User: What chemical problem does this site on the conserved region of virulence-associated protein D (VapD) from Coriobacteriia pose for a 93-residue minibinder?

Target: MIRPARSIRHHKAVNFDLRTNELRKAFGEPGRRKAYRQIGAFLSEHGFEHRQGSGYRSTSALTDLEAIVLASRLYETHEWLLDCTSTFDVTNIGEEYDMDAIVRRHARRLRQRSCI

Starting binder: SARLIKKINLSLNQYAEFIHQGRKYAKYGTLRDKKIVLEIMQVFLQKVLAENKKDPSPDKEQIISEMKDLIKLLAKRIKIDEATNGGGGDDDN

Predicted complex (target, then binder):
């Protein structure tokens, strides 16, 4: 018996590695930087922001289908990716906590509740 | 593309979620995105058909039926969009 469909959303992280030799064939000698710039521009235009290191994170939570549609659009507009990627990973990100903000907010609440 | 989509392995719950979200693309998606989702669903249908042939179950039969219905809906909506938008310039063009 199939469970009823539900909208499940997560922020998505994109991490990718490209094949240097294949990029050189497609873009010439400086091709690696140009290729990463093209992918980064696409991701930034479509609701991702650059994170620490070489990864990107979606600014909103997405369904898995939305992520696959976006990846399909990327590959359609950048067909060279089919031959030039060694990895292209889309992963779900759990909730991130700013623990300093949480602790400070909690401390403010305790002071406000203290009637002493 | 189909090459990317074929590498994706999904559970039955994930197929059901994709069908649910695919219906939203049929209603609200651009022509381009409807075509992408149609391609995605066609590849997923073939994968579930193969899985059901190897290990039949009522749950897979339900998924297959819903995928077929969604594919028909997407194809119909794409055809309407192409007739309206692709040839939809008026005399003013």
């Amino acid at each position: 018996m199939i469970r009823p469909a539900r909208s499940i959303r997560h922020h998505k992280a994109v991490n990718f590695d490209l094949r240097t030799n294949e990029l050189r064939k497609a873009f010439g000698e400086p091709g690696r930087r140009k290729a990463y710039r093209q992918i980064g521009a696409f991701l930034s235009e479509h609701g991702f922001e650059h994170r620490q290191g070489s990864g990107y994170r979606s600014t909103s939570a997405l369904t898995d289908l939305e992520a696959i549609v976006l990846a399909s659009r990327l590959y359609e507009t950048h067909e060279w990716l089919l031959d030039c990627t060694s990895t292209f990973d889309v992963t779900n990100i759990g909730e991130e906590y700013d623990m300093d903000a949480i602790v400070r907010r909690h401390a403010r609440r305790l002071r406000q509740r203290s009637c002493i | 593309s189909a090459r990317l989509i074929k590498k994706i392995n999904l559970s039955l719950n994930q197929y059901a979620e994709f069908i649910h979200q695919g219906r939203k693309y049929a209603k609200y998606g651009t022509l381009r995105d409807k075509k992408i989702v149609l391609e995605i669903m066609q590849v997923f249908l073939q994968k579930v058909l193969a899985e059901n042939k190897k290990d039949p179950s009522p749950d897979k039969e339900q998924i297959i039926s819903e995928m077929k219905d969604l594919i028909k809906l997407l194809a119909k909506r794409i055809k309407i969009d192409e007739a309206t938008n692709g040839g939809g310039g008026d005399d003013d063009n």

Reply: The site combines a helical surface, where greasy side chains lie among charged ones, with a loop near the start of the chain. A binder has to cover the greasy parts while finding partners for the polar groups it shields from water. All structures and effects here are computed predictions, and none has been confirmed by experiment. Each variant is compared with the parent, the best design up to that point.

User: What does arginine in place of Phe44, in the binder's third helix, do?

Reply: Computed binding stays about level, so the parent is kept. Phe44 only grazes target Ile68, and arginine finds no lasting partner. Binder Ala16 picks up target Ile2, while binder Asp59 lets go of target Met1 and Ile2. Position 44 seems peripheral.

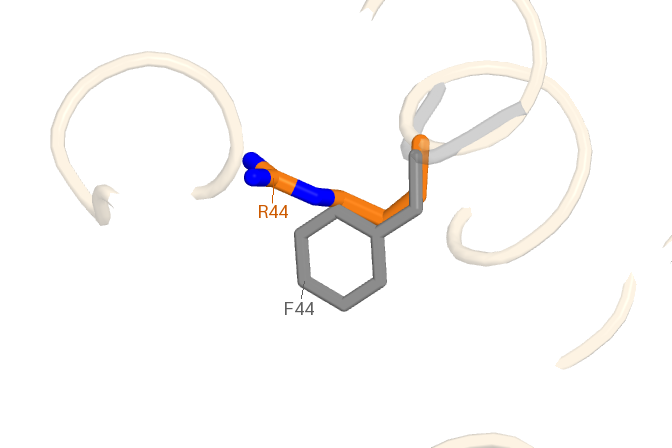
Arginine in place of Phe44, with the old binder laid onto the new pose and no target residue near enough to draw; close-ups show old side chains gray, new ones orange and target residues blue. The close-ups each come from a single predicted structure, whose polar contacts are dashed; the text follows the consensus of the predictions, so the two can differ.

User: And histidine in place of Arg32, in the same helix?

Reply: There is little change in computed binding, and arginine stays. Arg32 forms a salt bridge with target Glu76 but lies near the like charge of target Arg73. Histidine hydrogen-bonds to Glu76 instead, perhaps trading weaker attraction for less repulsion. Binder Arg3 also gains a hydrogen bond to the backbone of target Leu82.

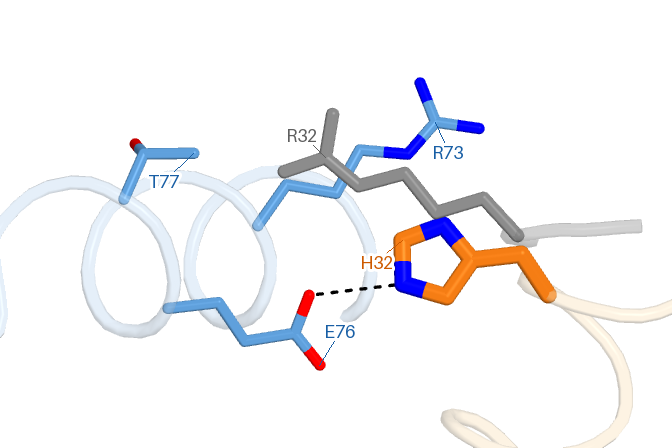
Histidine in place of Arg32, with target Arg73, Glu76 and Thr77.

User: What about threonine in place of Gln62, in the fourth helix?

Reply: Computed binding hardly moves, and the parent stands. Gln62 rests against target Ile2, whereas the shorter threonine holds no contact, and binder Asp59 loses target Met1. The tip of the target chain appears to contribute little.

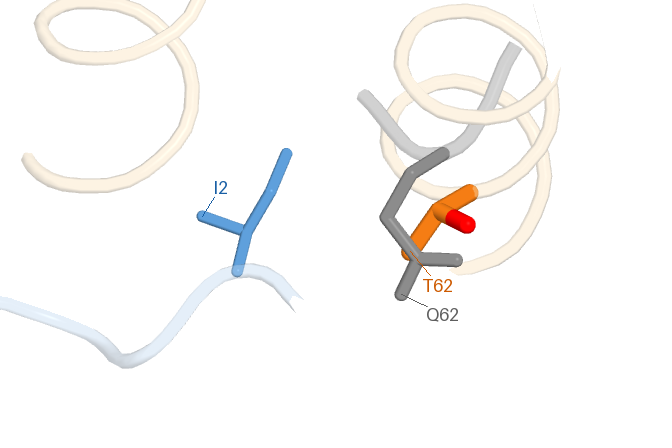
Threonine in place of Gln62, with target Ile2.

User: How does tyrosine in place of Glu17, in the second helix, fare?

Reply: Computed binding goes down sharply, so Glu17 stays. Glutamate accepts a hydrogen bond from the backbone of target Ile8. A bulky ring may fit poorly against that loop, though the variant has no reliable pose to check this against.

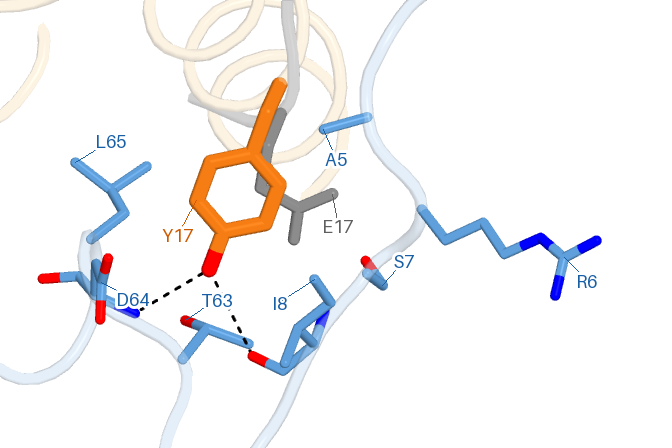
Tyrosine in place of Glu17, with target Ala5 to Ile8 and Thr63 to Leu65.

User: What happens with histidine in place of the neighboring Phe18?

Reply: Computed binding goes up by a large margin, and this variant becomes the parent. Phe18 touches target Asp64, Leu65 and Ile68; histidine keeps Asp64 and Leu65. A smaller, polar ring plausibly suits the edge of an acidic residue better. Elsewhere, binder Glu39 no longer sits near the like charge of target Glu76, which may help, while binder Ile8 leaves target Ile68 and binder Asp59 loses its hydrogen bond to target Met1.

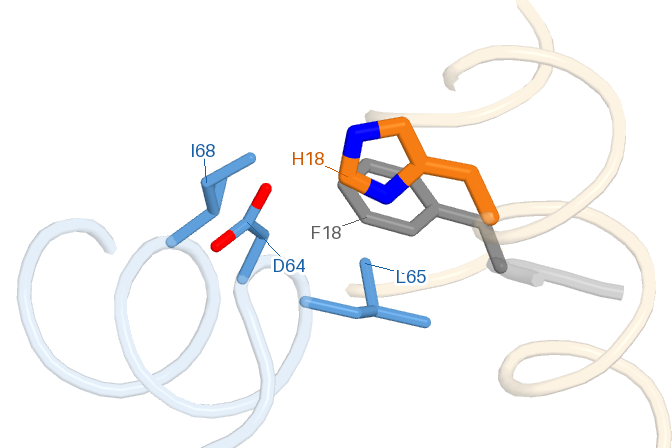
Histidine in place of Phe18, with target Asp64, Leu65 and Ile68.

User: With His18 carried forward, what does valine in place of Ile36, in the third helix, do?

Reply: Computed binding goes down, and isoleucine is retained. Ile36 spans target Val69, Ser72, Arg73 and Glu76, while valine, one carbon smaller, reaches only Val69. Binder Ile8 regains target Ile68, but binder Arg32 loses its salt bridge and Glu39 again approaches target Glu76. The extra reach probably helps seat this helix.

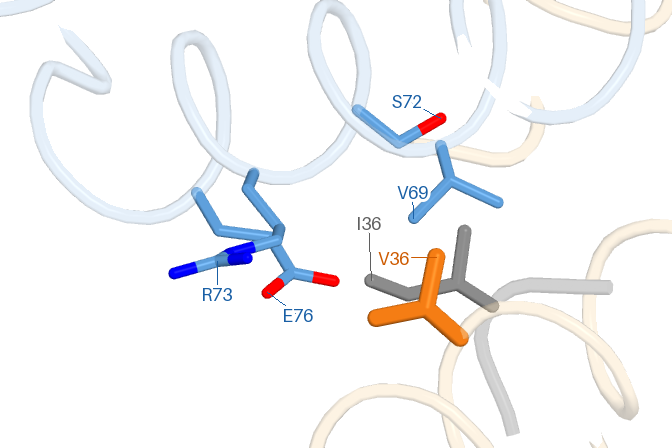
Valine in place of Ile36, with target Val69, Ser72, Arg73 and Glu76.

User: And phenylalanine in place of Gly22, in the second helix?

Reply: The result is a steep drop in computed binding, so glycine stays. Gly22 just brushes target Leu65, and the variant cannot be placed with confidence. There is probably no room for a ring where the helix passes so close.

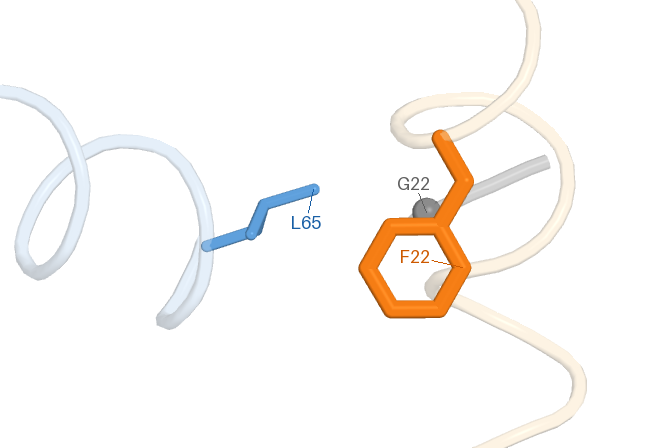
Phenylalanine in place of Gly22, with target Leu65.

User: What about leucine in place of Arg32?

Reply: Computed binding goes down a long way, and the replacement is dropped. In this parent, Arg32 lies against target Arg73 and pairs with target Glu76; with leucine the pose is uncertain. Since histidine is tolerated in the earlier parent, the need may be for a polar partner to Glu76 more than a full charge.

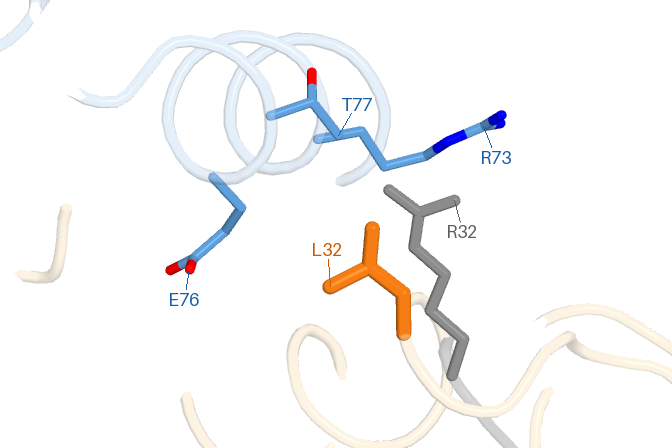
Leucine in place of Arg32, with target Arg73, Glu76 and Thr77.

User: How does leucine in place of the adjacent Asp33 compare?

Reply: It sends computed binding far down, and the parent is unchanged. Asp33 only skims target Val69 and Arg73 here, and the variant has no dependable pose, so the contacts explain little. Aspartate does form a salt bridge with Arg73 in the starting design, so its charge may still count.

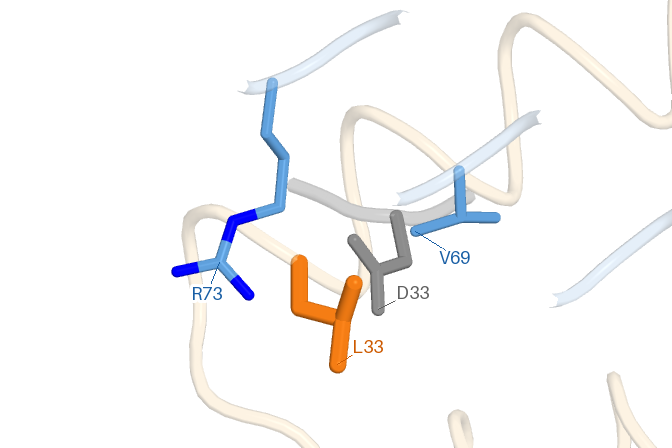
Leucine in place of Asp33, with target Val69 and Arg73.

User: What does valine in place of Glu17 do?

Reply: Computed binding goes down heavily, and glutamate remains. Glu17 lies against target Ile8 and hydrogen-bonds to its backbone; valine merely grazes target Ala5. Binder Ile63 gains target Ile2, and binder Glu39 nears target Glu76. Taken with tyrosine, this suggests that the loop favors a long, flexible polar side chain.

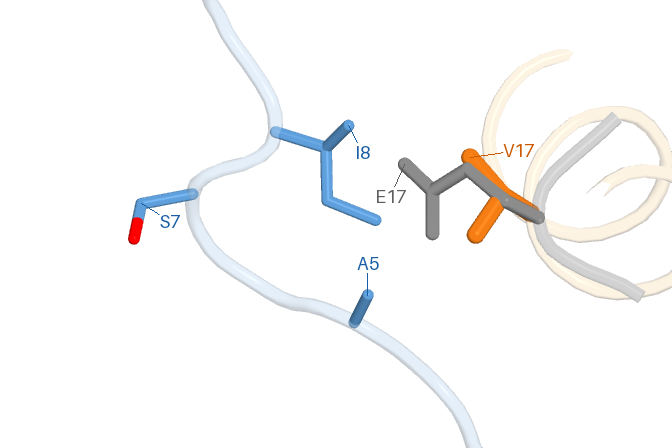
Valine in place of Glu17, with target Ala5, Ser7 and Ile8.

User: And isoleucine in place of Gln21, one turn further along?

Reply: A large fall in computed binding keeps Gln21 in the parent. Glutamine hydrogen-bonds to target Ser7 while touching target Thr63 and Leu65. Isoleucine yields no trustworthy pose, possibly because it cannot make that bond.

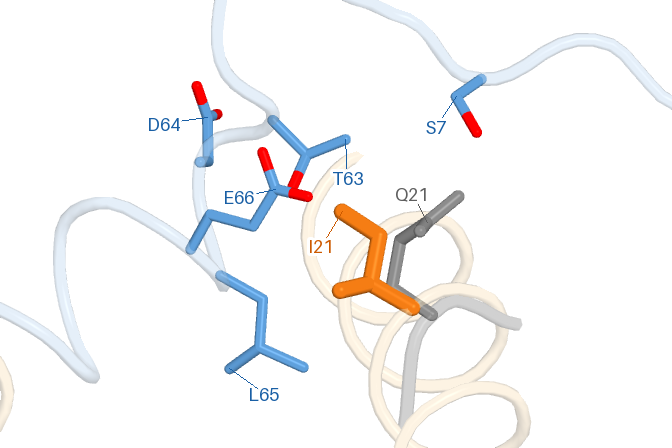
Isoleucine in place of Gln21, laid onto the earlier design's pose, with target Ser7 and Thr63 to Glu66.

User: What about tryptophan in place of Asp33?

Reply: Computed binding goes down markedly, so Asp33 stays. Its light contacts with target Val69 and Arg73 give way to an uncertain pose. Both leucine and tryptophan add greasy bulk and remove a negative charge near Arg73, and either effect could be responsible.

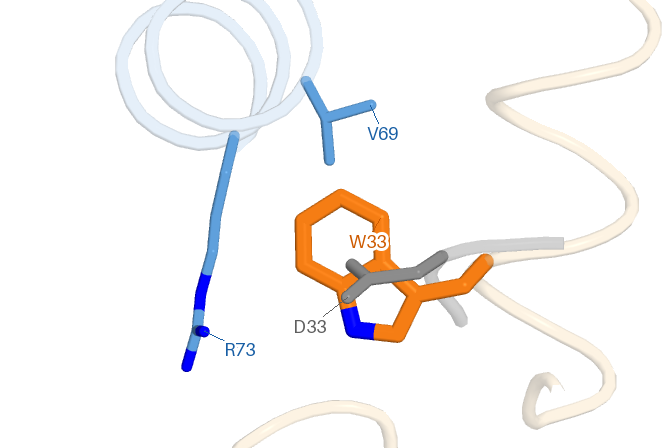
Tryptophan in place of Asp33, with target Val69 and Arg73.

User: How does methionine in place of Gln21 fare?

Reply: Computed binding goes far down, and the variant is set aside. Methionine keeps target Thr63 and Leu65 and adds target Glu66, but loses the hydrogen bond to target Ser7. Binder Glu17 also nears target Asp64, and binder Arg32 stops resting on target Arg73. Extra packing apparently cannot substitute for the polar link.

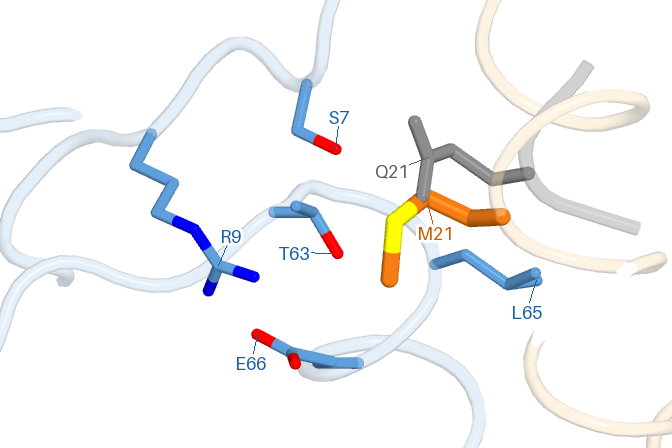
Methionine in place of Gln21, with target Ser7, Arg9, Thr63, Leu65 and Glu66.

User: And methionine in place of Ser1, at the binder's N-terminus?

Reply: Computed binding is essentially unchanged, so serine stays. Ser1 has no stable contact, while methionine reaches target Ser72, and binder Glu17 loses its packing against target Ile8. A contact from a loose chain end may be worth little.

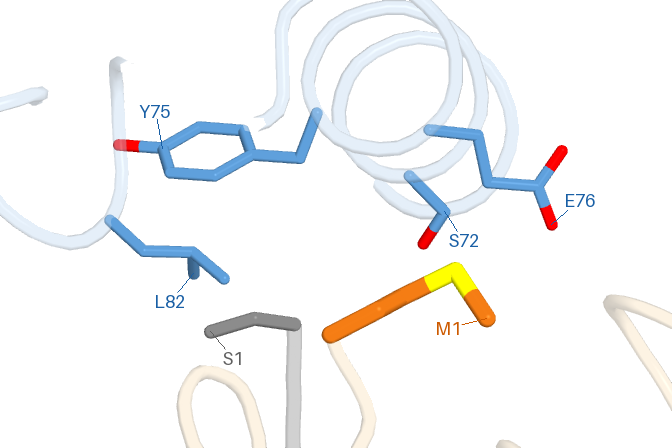
Methionine in place of Ser1, with target Ser72, Tyr75, Glu76 and Leu82.

User: What happens with aspartate in place of Gln21?

Reply: Computed binding goes up, and Asp21 joins His18 in the new parent. Like glutamine, aspartate hydrogen-bonds to target Ser7 and touches target Thr63 and Leu65. Its charged group may accept that bond more strongly, but the contacts alone do not explain the gain. It comes even though binder Glu17 loses its bond to the backbone of target Ile8 and approaches the like charge of target Asp64.

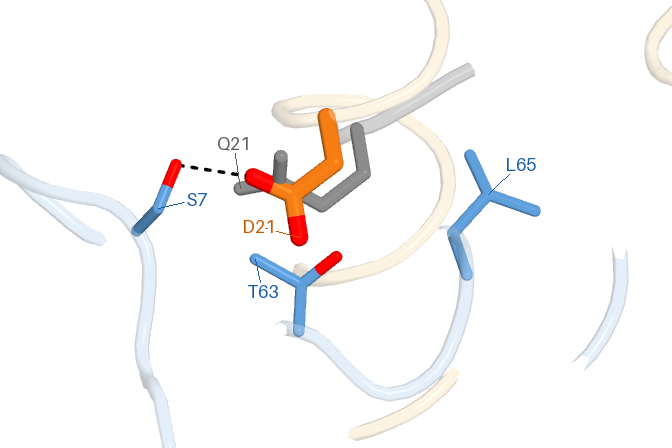
Aspartate in place of Gln21, with target Ser7, Thr63 and Leu65.

User: What does proline in place of Arg3, in the binder's first helix, do?

Reply: Computed binding holds about steady, and arginine is kept. Both residues only graze target Leu82. Proline is often tolerated in the first turn of a helix, which may be why it costs so little.

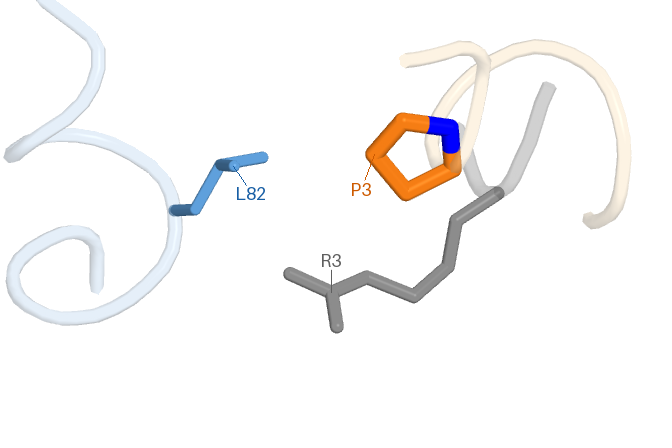
Proline in place of Arg3, with target Leu82.

User: And leucine in place of Asp21?

Reply: Computed binding goes down steeply, so aspartate stays. Asp21 bonds to target Ser7 beside target Thr63 and Leu65, whereas leucine gives no reliable pose. Leucine resembles aspartate in shape, which points to polarity as the requirement, in line with isoleucine and methionine.

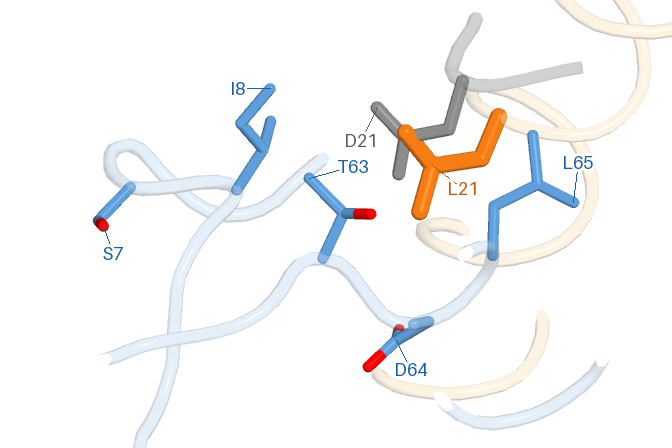
Leucine in place of Asp21, with target Ser7, Ile8 and Thr63 to Leu65.

User: Which design comes out best overall?

Reply: It is the one with histidine in place of Phe18 and aspartate in place of Gln21. Its computed binding is far above that of the start, and its interface is predicted with confidence.

Final binder: SARLIKKINLSLNQYAEHIHDGRKYAKYGTLRDKKIVLEIMQVFLQKVLAENKKDPSPDKEQIISEMKDLIKLLAKRIKIDEATNGGGGDDDN

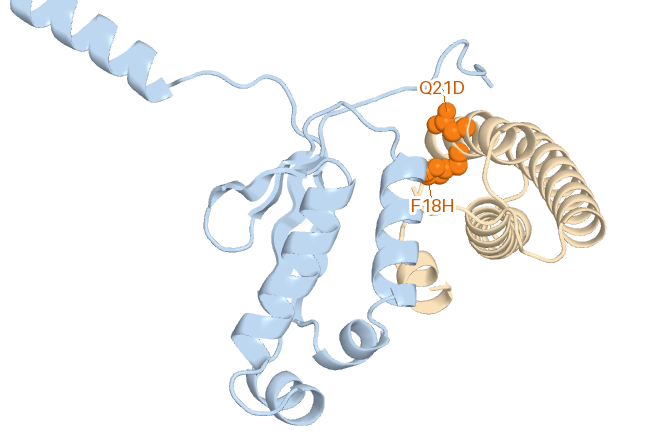
The whole final complex, with the target pale blue, the binder pale orange and the side chains that differ from the start as orange spheres.

User: What does this target want from a binder?

Reply: The predictions favor a greasy center with polar edges, carried mainly by the binder's second and third helices. Binder Tyr25, Ile40 and Met41 cover target Leu65, Ile68 and Val69 between them, although none is varied here. Binder position 36 does better with the reach of isoleucine than with valine.

At the edges, the predictions favor histidine at binder position 18, beside target Asp64, and a hydrogen-bonding side chain at 21 for target Ser7, with aspartate ahead of glutamine. They also favor glutamate at 17 along the target's loop, arginine or histidine at 32 facing target Glu76, and aspartate at 33 near target Arg73. Binder positions 1, 3, 44 and 62 tolerate the replacements tried.

The things to avoid are a bulky ring at binder position 22, where glycine passes close to target Leu65, and greasy or aromatic side chains at 17, 21 and 33 or a purely greasy one at 32, where every such replacement sharply lowers computed binding.